# Fitting a nanobody to a loop-rich surface of a TlpA family reductase

A protein surface built largely from loops poses a mixed chemical problem. Its exposed backbone and charged groups need polar partners to replace the water they lose, while neighboring nonpolar side chains need a complementary shape. The target here, a TlpA family protein disulfide reductase from a Flavobacteriales bacterium, presented such a surface to a nanobody. All structures and binding outcomes below were predicted by computer, not measured.

Target sequence: MRTIGQISRPLAVAFVVLASAFSSSGQNVPVIGLDDLESRLNAGKDTTFVVNFWATWCGPCVKELPYFEALELANRDKPLKVLLVSLDFANQLETKVIPFVQTKELVSEVVLMDEDKPNKWIPRVSEDWTGALPATLFTNKEKKTRHFHEGSFKEGELELKLKELDL

Starting nanobody: EVQLQASGGGLVQAGGSLRLSCAASRSIISKNASGWYRQAPGKQRELVASITTDGSTNYPDSVKGRFAISRDNAENTVYLQMNSLKPEDTAVYYCNTQVSGRYSFWGQGTQVTVSS

Here is the predicted structure of the unmutated complex.
């Protein structure tokens, strides 16, 4: 019988293509769990991830977003990635998160975290995290750096923090 | 794991006062919104006080001016001061902290009984 790597049933290929198209654009905000996020961070090797936990209703989060956007833009030629992780409810993805991303013209990657067991997932991000927003996780797998910051940043403080972490 | 422990209930005469305490097992009180709720037998649970991260408070008309919510960040505790208590304030009182604006943590109830 065929069919090693053979797509004699194109329906299987079509299913895979439909599934993968789901997360292709900056206007699409994938819904993820913490396991997905951790896998992304662990696969990054020498990429510095600046993971910002935010929500559209969080005033201090929105106020600091321009600093994360500037960081992403200034580091396009470096292995640094800003990842904006929304904690808006998943049922508000279409009504709140996506319109916000479009209206603010966010260039950083945005995902929505849909976890239902806060006693489990929040301490996995950082044992001392209260769960309050905003919060930022700095990681680099190769450099063995993991630093969690609870609270907002003022102008220039993100760059200073990265320098302090030797990132 | 986050746990809330409510205490300070008891029997009090009408016109008296009680102070309820809600202690969190993790440092979550200063950074998240908290509230006190009550439930009398056969009734739905109702909010009686709330406090935001910036310290803004809110009360329904039934308790406004008599109840005061506060917090002590050093003790990781939220309080409900209840003054001028009435028999209709008799209920089990529950504290709540809303983490990340989407997760509710509830304390065990503490009974308040106001005798006439």
């Amino acid at each position: 019988m065929r069919t090693i790597g053979q797509i004699s049933r194109p329906l299987a290929v079509a299913f895979v293509v439909l599934a993968s198209a789901f997360s292709s654009s900056g206007q699409n905000v994938p819904v993820i769990g913490l396991d997905d996020l951790e896998s992304r961070l662990n696969a990054g090797k020498d990429t510095t991830f600046v993971v910002n936990f935010w929500a559209t209703w969080c005033g201090p989060c929105v106020k600091e977003l321009p600093y994360f956007e500037a960081l992403e833009l200034a580091n396009r030629d470096k292995p640094l990635k800003v990842l904006l992780v929304s904690l808006d409810f998943a049922n508000q993805l279409e009504t709140k998160v996506i319109p916000f991303v479009q209206t603010k013209e966010l260039v950083s990657e945005v995902v929505l975290m849909d976890e239902d067991k806060p006693n489990k997932w929040i301490p996995r991000v950082s044992e001392d995290w209260t769960g309050a927003l905003p919060a930022t996780l700095f990681t680099n797998k190769e450099k063995k750096t993991r630093h969690f910051h609870e609270g907002s940043f003022k102008e220039g403080e993100l760059e200073l923090k990265l320098k302090e972490l030797d990132l | 794991e986050v746990q809330l422990q409510a205490s300070g209930g008891g029997l009090v005469q009408a016109g008296g006062s009680l102070r309820l305490s809600c202690a969190a097992s993790r440092s979550i009180i200063s950074k998240n919104a908290s509230g006190w709720y009550r439930q009398a037998p056969g009734k739905q649970r109702e909010l009686v006080a709330s406090i935001t991260t910036d310290g803004s408070t809110n009360y329904p008309d039934s308790v406004k001016g008599r109840f005061a919510i506060s917090r002590d960040n050093a003790e990781n505790t939220v309080y409900l001061q209840m003054n001028s208590l009435k028999p209709e304030d008799t209920a089990v009182y529950y504290c709540n902290t809303q983490v990340s604006g989407r997760y509710s943590f509830w304390g065990q109830g503490t009974q308040v009984t106001v005798s006439s």

Residues are numbered sequentially along each chain, not by an antibody scheme, and all mutations are in the nanobody.

At the start, the nanobody's CDR1 lay along the target loop running from E127 to A132. CDR3 reached from that loop to the target's L87, F89 and acidic D114 and E115, and onto a helix bearing P118, N119, W121 and I122. Framework residues E1 and V2 also met the target's N119. Each step changed the working design, meaning the best sequence up to that point.

## CDR3 and the adjoining CDR1 contacts

Step 1 made S100M/G101M in CDR3. S100 had hydrogen-bonded to the backbone of target G131, while G101 only grazed target W57 and F89. The pair was predicted to be advantageous and became the working design. M100 nestled against the target's L87, W121, I122, W129, G131 and L133, and M101 rested on W57. The G131 hydrogen bonds disappeared, as did those from nanobody R102 to target M113 and E115, and nanobody Y103 lost its packing on target I122. The added nonpolar burial probably outweighed these losses, although neither methionine was tested alone.

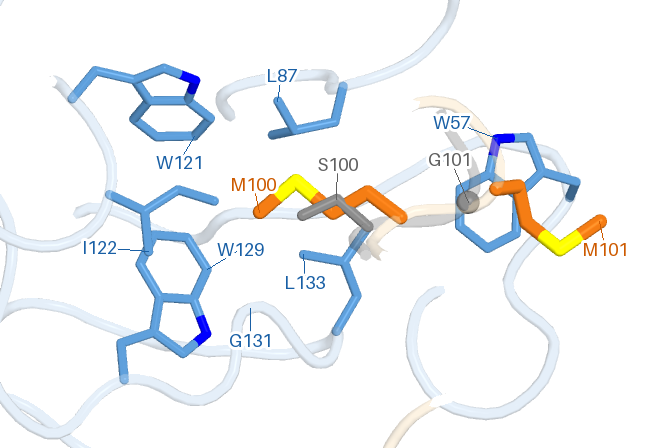
S100M/G101M among target W57, L87, W121, I122, W129 and L133, with old side chains in gray, new ones in orange and target residues in blue. Here and below, any dashes link polar atoms that lie close in one sampled model; a bond that most other predictions lack is treated as absent in the text.

In step 2, S27P/Y103G replaced a serine that brushed target T130 and a tyrosine that lay against target D116, P118 and W121, hydrogen-bonding to W121 and the E115 backbone. The variant underperformed severely in silico and was dropped. It could not be placed reliably on the target. Glycine offers neither a ring nor a hydroxyl, which may explain the loss, though proline could also have distorted CDR1.

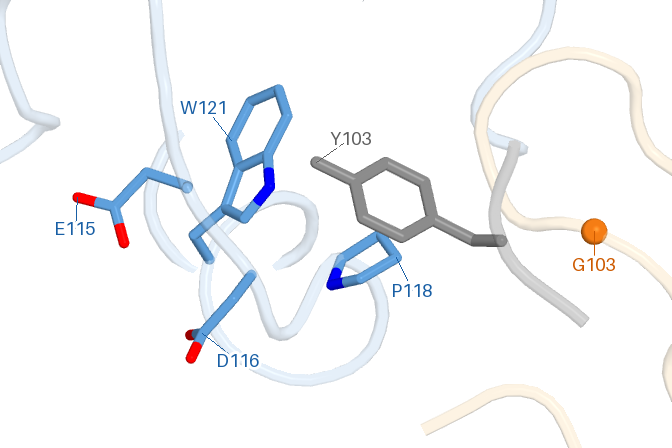
Y103G beside target E115, D116, P118 and W121.

Step 3 introduced R26I/M100Y. R26 had formed a salt bridge with target E127, bonded to the E127 and W129 backbones and touched P123; M100 sat in the nonpolar cluster around target W121. This combination was predicted to be highly damaging, and no dependable binding geometry emerged. Isoleucine cannot reproduce arginine's polar contacts, and a rigid tyrosine may not have fitted where the flexible methionine did.

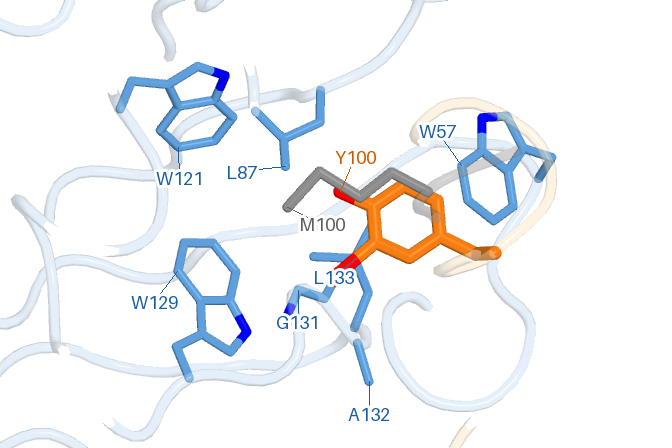
M100Y with target W57, L87, W121, W129 and L133.

N32Y/Y103V, in step 4, altered the asparagine that bonded to the backbone of target T130 and the tyrosine that spanned target E115, P118 and W121. In silico it underperformed the working design by a wide margin, with its position on the target left uncertain. Valine is nonpolar but short, so it probably could not replace the tyrosine's reach or hydrogen bonds. The added bulk at position 32 may also have contributed.

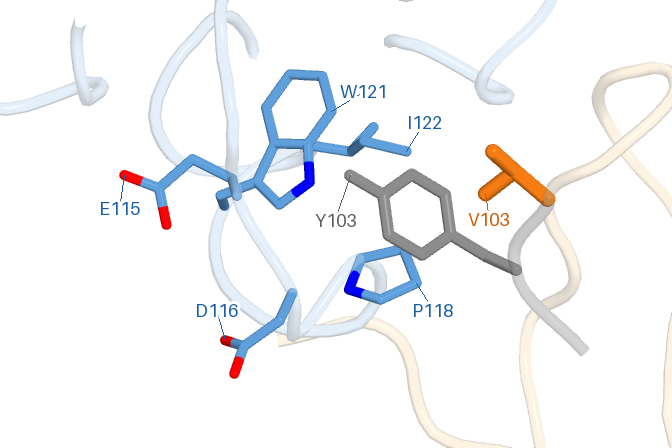
Y103V near target E115, D116, P118, W121 and I122.

## The acidic patch and its nonpolar neighbors

Step 5 paired S27K/R102N. S27 was at the fringe of target T130, whereas R102 bonded to the target's L87 backbone, leaned on F89 and formed a salt bridge with D114. The change was predicted to be damaging. N102 preserved the L87 and F89 contacts but not the salt bridge, and K27 merely skimmed target D128 through T130. Losing the positive charge beside D114 was the likeliest cause.

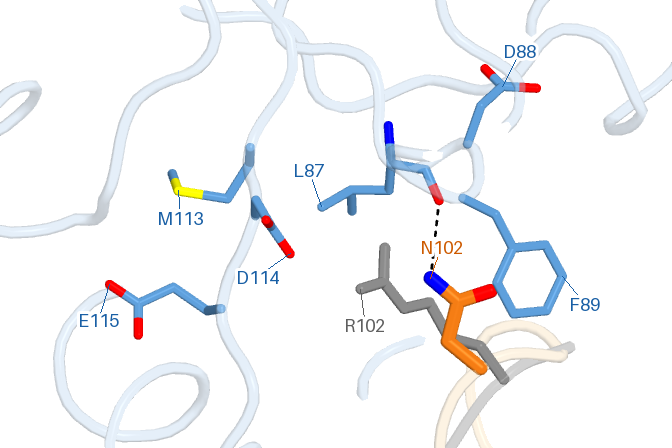
R102N with target L87, F89, D114 and E115.

For step 6, M100F/F105K exchanged the methionine among target L87, W121 and W129, along with the phenylalanine covering target P118 and N119. The result underperformed badly in silico and gave no trustworthy complex. A flat ring may have been the wrong shape at position 100, and lysine put a charge where an aromatic face had met the helix. Either could have been responsible.

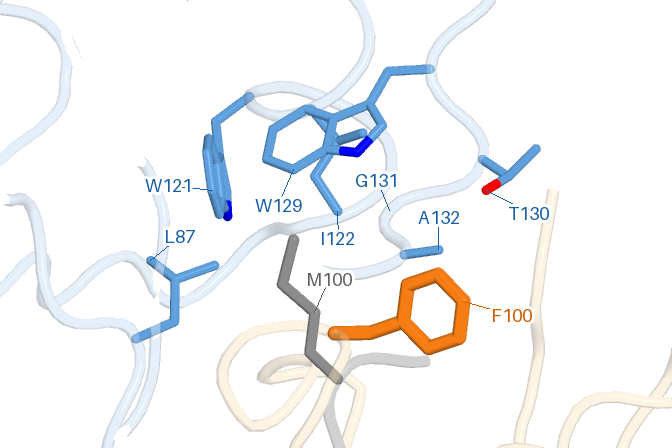
M100F among target L87, W121, I122, W129 and G131.

Step 7, S27R/N32S, stayed within CDR1, where S27 lightly touched target T130 and N32 hydrogen-bonded to its backbone. These mutations were predicted to be damaging. R27 remained as marginal as the serine had been, and S32 made no consistent contact. Serine was probably too short to reach the backbone from position 32.

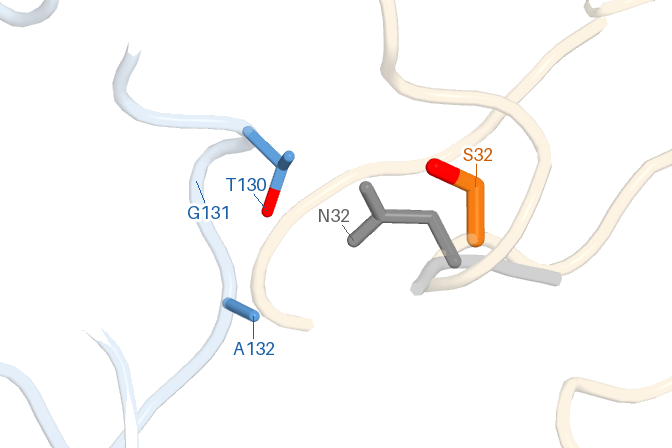
N32S next to target T130, G131 and A132.

Step 8 tested M101L/F105N, changing the residues that lay on target W57 and on target P118 and N119, respectively. The pair was predicted to be strongly damaging, and the model did not settle on a convincing arrangement. Leucine kept position 101 nonpolar, so replacing the ring at 105 with a small amide seemed the larger chemical change. A poor fit of branched leucine against W57 remained possible.

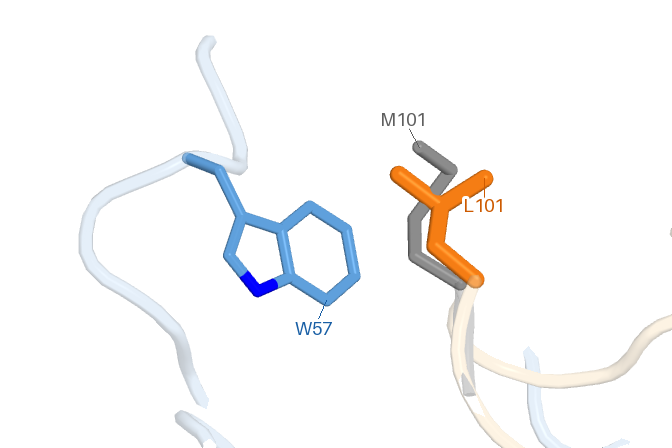
M101L beside target W57.

## Polar contacts along the loops and helix

In step 9, R26K/R102H replaced the arginines that formed salt bridges with target E127 and D114. The variant underperformed in silico. K26 retained the E127 salt bridge but gave up the backbone hydrogen bonds and the contact with target P123. H102 kept target L87 and F89 but lost D114. Nanobody E1 and V2 also rearranged, gaining contacts around target N119 and K120. Arginine's combination of charge, length and multiple hydrogen-bond donors probably mattered at one or both positions.

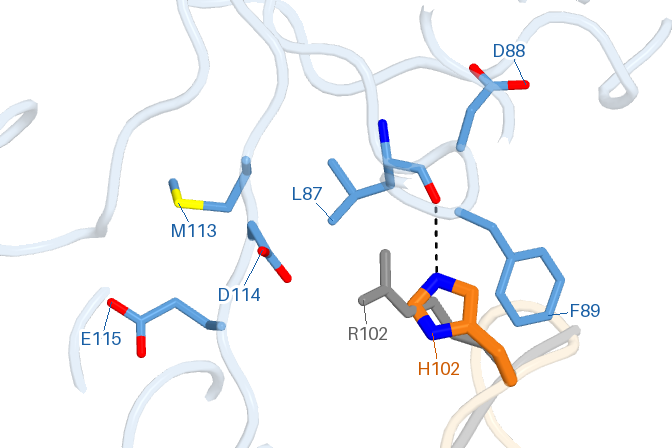
R102H with target L87, F89, D114 and E115.

Step 10 made S27H/Y103F, changing the serine near target T130 and removing the hydroxyl from the tyrosine that bonded to target E115 and W121. It was predicted to be damaging. F103 still lay against E115, P118 and W121, but without the hydrogen bonds, and nanobody V2 lost its bond to target N119. Since H27 hardly engaged the target, the result suggested that the hydroxyl contributed something beyond the ring's packing.

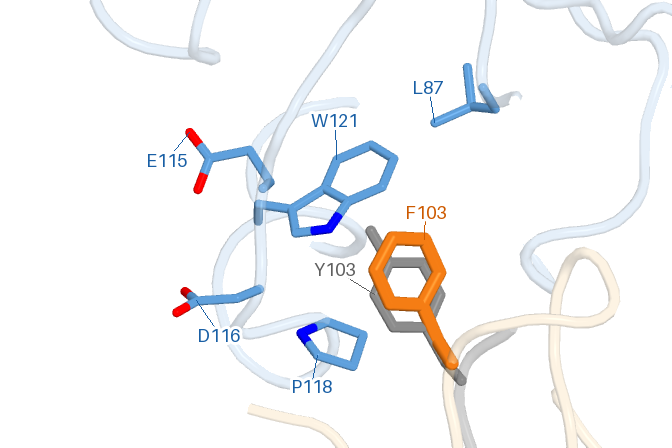
Y103F against target L87, E115, D116, P118 and W121.

Step 11 combined R26D/F105Y. The arginine had paired with target E127, and the phenylalanine had covered target P118 and N119. This design greatly underperformed in silico, leaving no reliable contacts to inspect. Aspartate would bring a negative charge toward E127, making repulsion a plausible explanation. Tyrosine preserved the ring at 105 and was chemically the milder mutation.

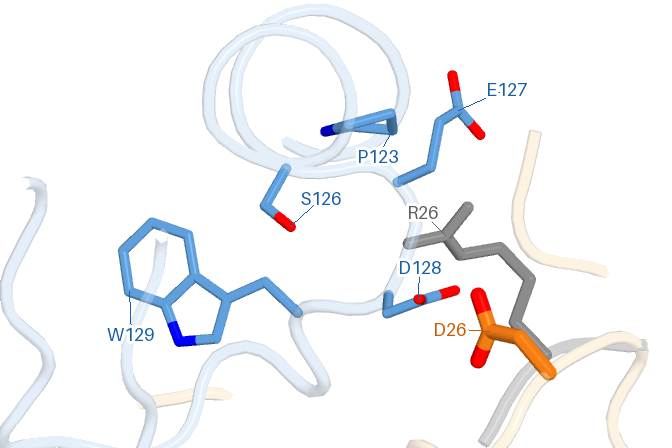
R26D, with the variant superimposed on the earlier design's pose, near target P123, S126, E127, D128 and W129.

R102W/Y103P, in step 12, changed adjacent CDR3 residues that together had engaged target L87, F89, D114, E115 and the helix. The predicted damage was large, and the binding mode was unresolved. Tryptophan cannot form the salt bridge, while proline lacks tyrosine's aromatic ring and hydroxyl and restricts the backbone. These effects may have compounded one another.

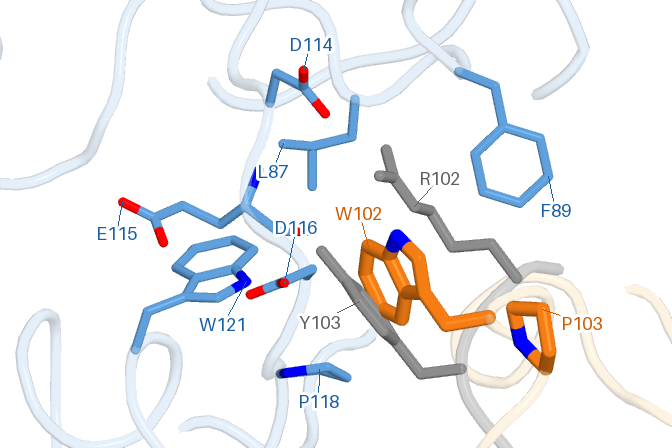
R102W/Y103P with target L87, F89, D114, E115, P118 and W121.

## The target's T130 loop and helix edge

Step 13 applied N32H/F105Y to the working design, which still carried only S100M/G101M. N32 had bonded to the backbone of target T130, and F105 had rested on target P118 and N119. The variant outperformed its parent in silico and became the working design. H32 maintained the hydrogen bond and added packing against target G131 and A132, while Y105 kept the same helix contacts. Histidine's compact polar ring offered the more visible explanation, but the two mutations were not separated. The presence of Y105 here also pointed toward R26D as the main problem in step 11.

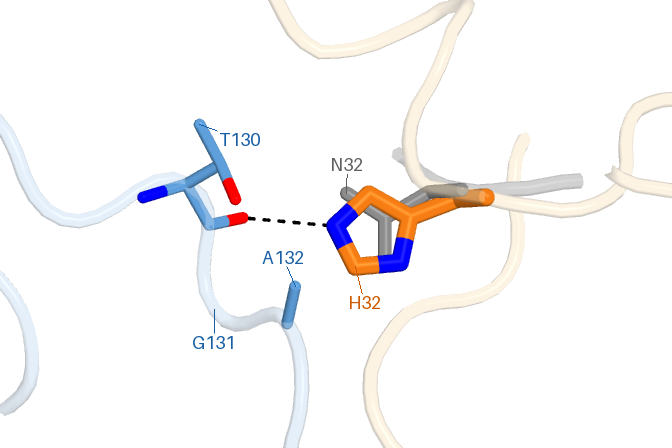
N32H alongside target T130, G131 and A132.

Step 14, M100A/Y105F, shortened the side chain in the target's nonpolar cluster and restored phenylalanine over target P118 and N119. It underperformed the new working design heavily in silico. A100 made only glancing contact with target W57, L87 and G131, and nanobody K31 lost its packing on target A132. F105 retained the helix contacts, so the space vacated by methionine was the probable cause.

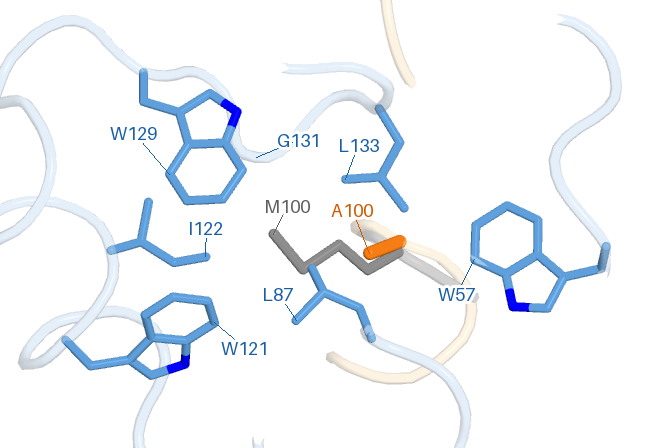
M100A among target W57, L87, W121, I122, W129 and L133.

In step 15, I28T/Y105F changed the isoleucine lying on target T130 and the tyrosine on target P118 and N119. The combination was predicted to be damaging. Both new residues kept the same partners, so the contacts did not explain the result. Reduced hydrophobicity at 28, the missing hydroxyl at 105, or both could have mattered.

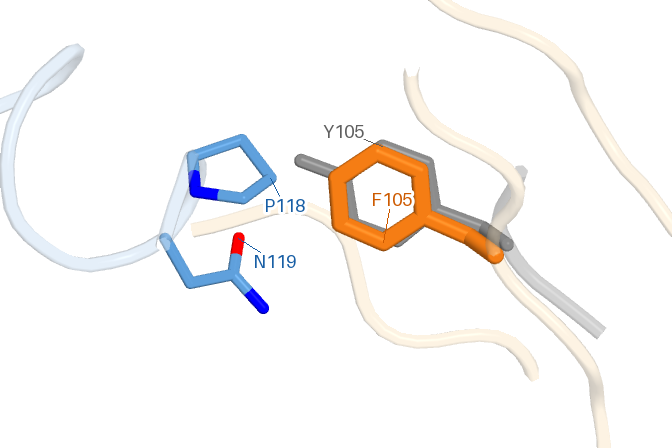
Y105F beside target P118 and N119.

Step 16 introduced V99L/M100K. V99 had touched target G131, and M100 had been surrounded by target L87, W121, I122, W129 and L133. The mutations were predicted to be severely damaging, with no well-defined complex. Lysine resembles methionine in length and flexibility, but burying its charge among nonpolar groups would probably be costly. The larger leucine may have added crowding.

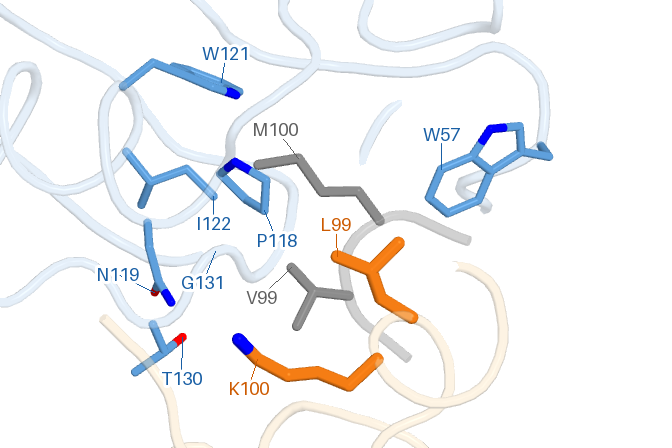
V99L/M100K, with the variant superimposed on the earlier design's pose, near target W57, W121, I122, T130 and G131.

## The interface as a whole

The best design overall came from step 13 and carried N32H/S100M/G101M/F105Y. It far outperformed the starting nanobody in silico, although confidence in its predicted interface was only moderate.

Final nanobody: EVQLQASGGGLVQAGGSLRLSCAASRSIISKHASGWYRQAPGKQRELVASITTDGSTNYPDSVKGRFAISRDNAENTVYLQMNSLKPEDTAVYYCNTQVMMRYSYWGQGTQVTVSS

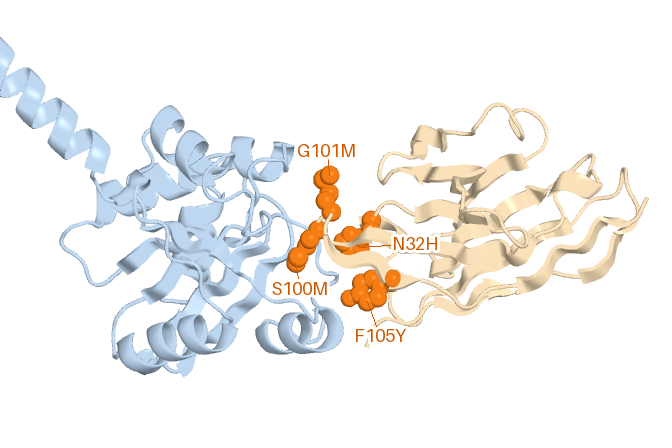
The whole final complex, with the target in pale blue, the nanobody in pale orange and side chains that differ from the start as orange spheres.

Because mutations came in pairs, preferences at single positions remained inferences. In CDR3, the predictions favored a long, flexible, nonpolar side chain at 100 to fill the cluster around target L87, W121 and W129, accompanied by methionine at 101 on target W57. They favored arginine at 102 to pair with target D114, tyrosine at 103 to combine packing with hydrogen bonds to target E115 and W121, and an aromatic ring at 105 over target P118 and N119.

In CDR1, they favored arginine at 26 near target E127, though its backbone hydrogen bond, and not its salt bridge, persisted in the final model. At 32 they favored histidine, which could both bond to and pack against the target's T130 loop. Position 27 showed little contact with the target.

The predictions argued against small, aromatic or charged residues at 100, and against removing the charge at 102, the ring or hydroxyl at 103, or the ring at 105. They also disfavored an acid at 26 and a side chain at 32 too short to reach the target's backbone.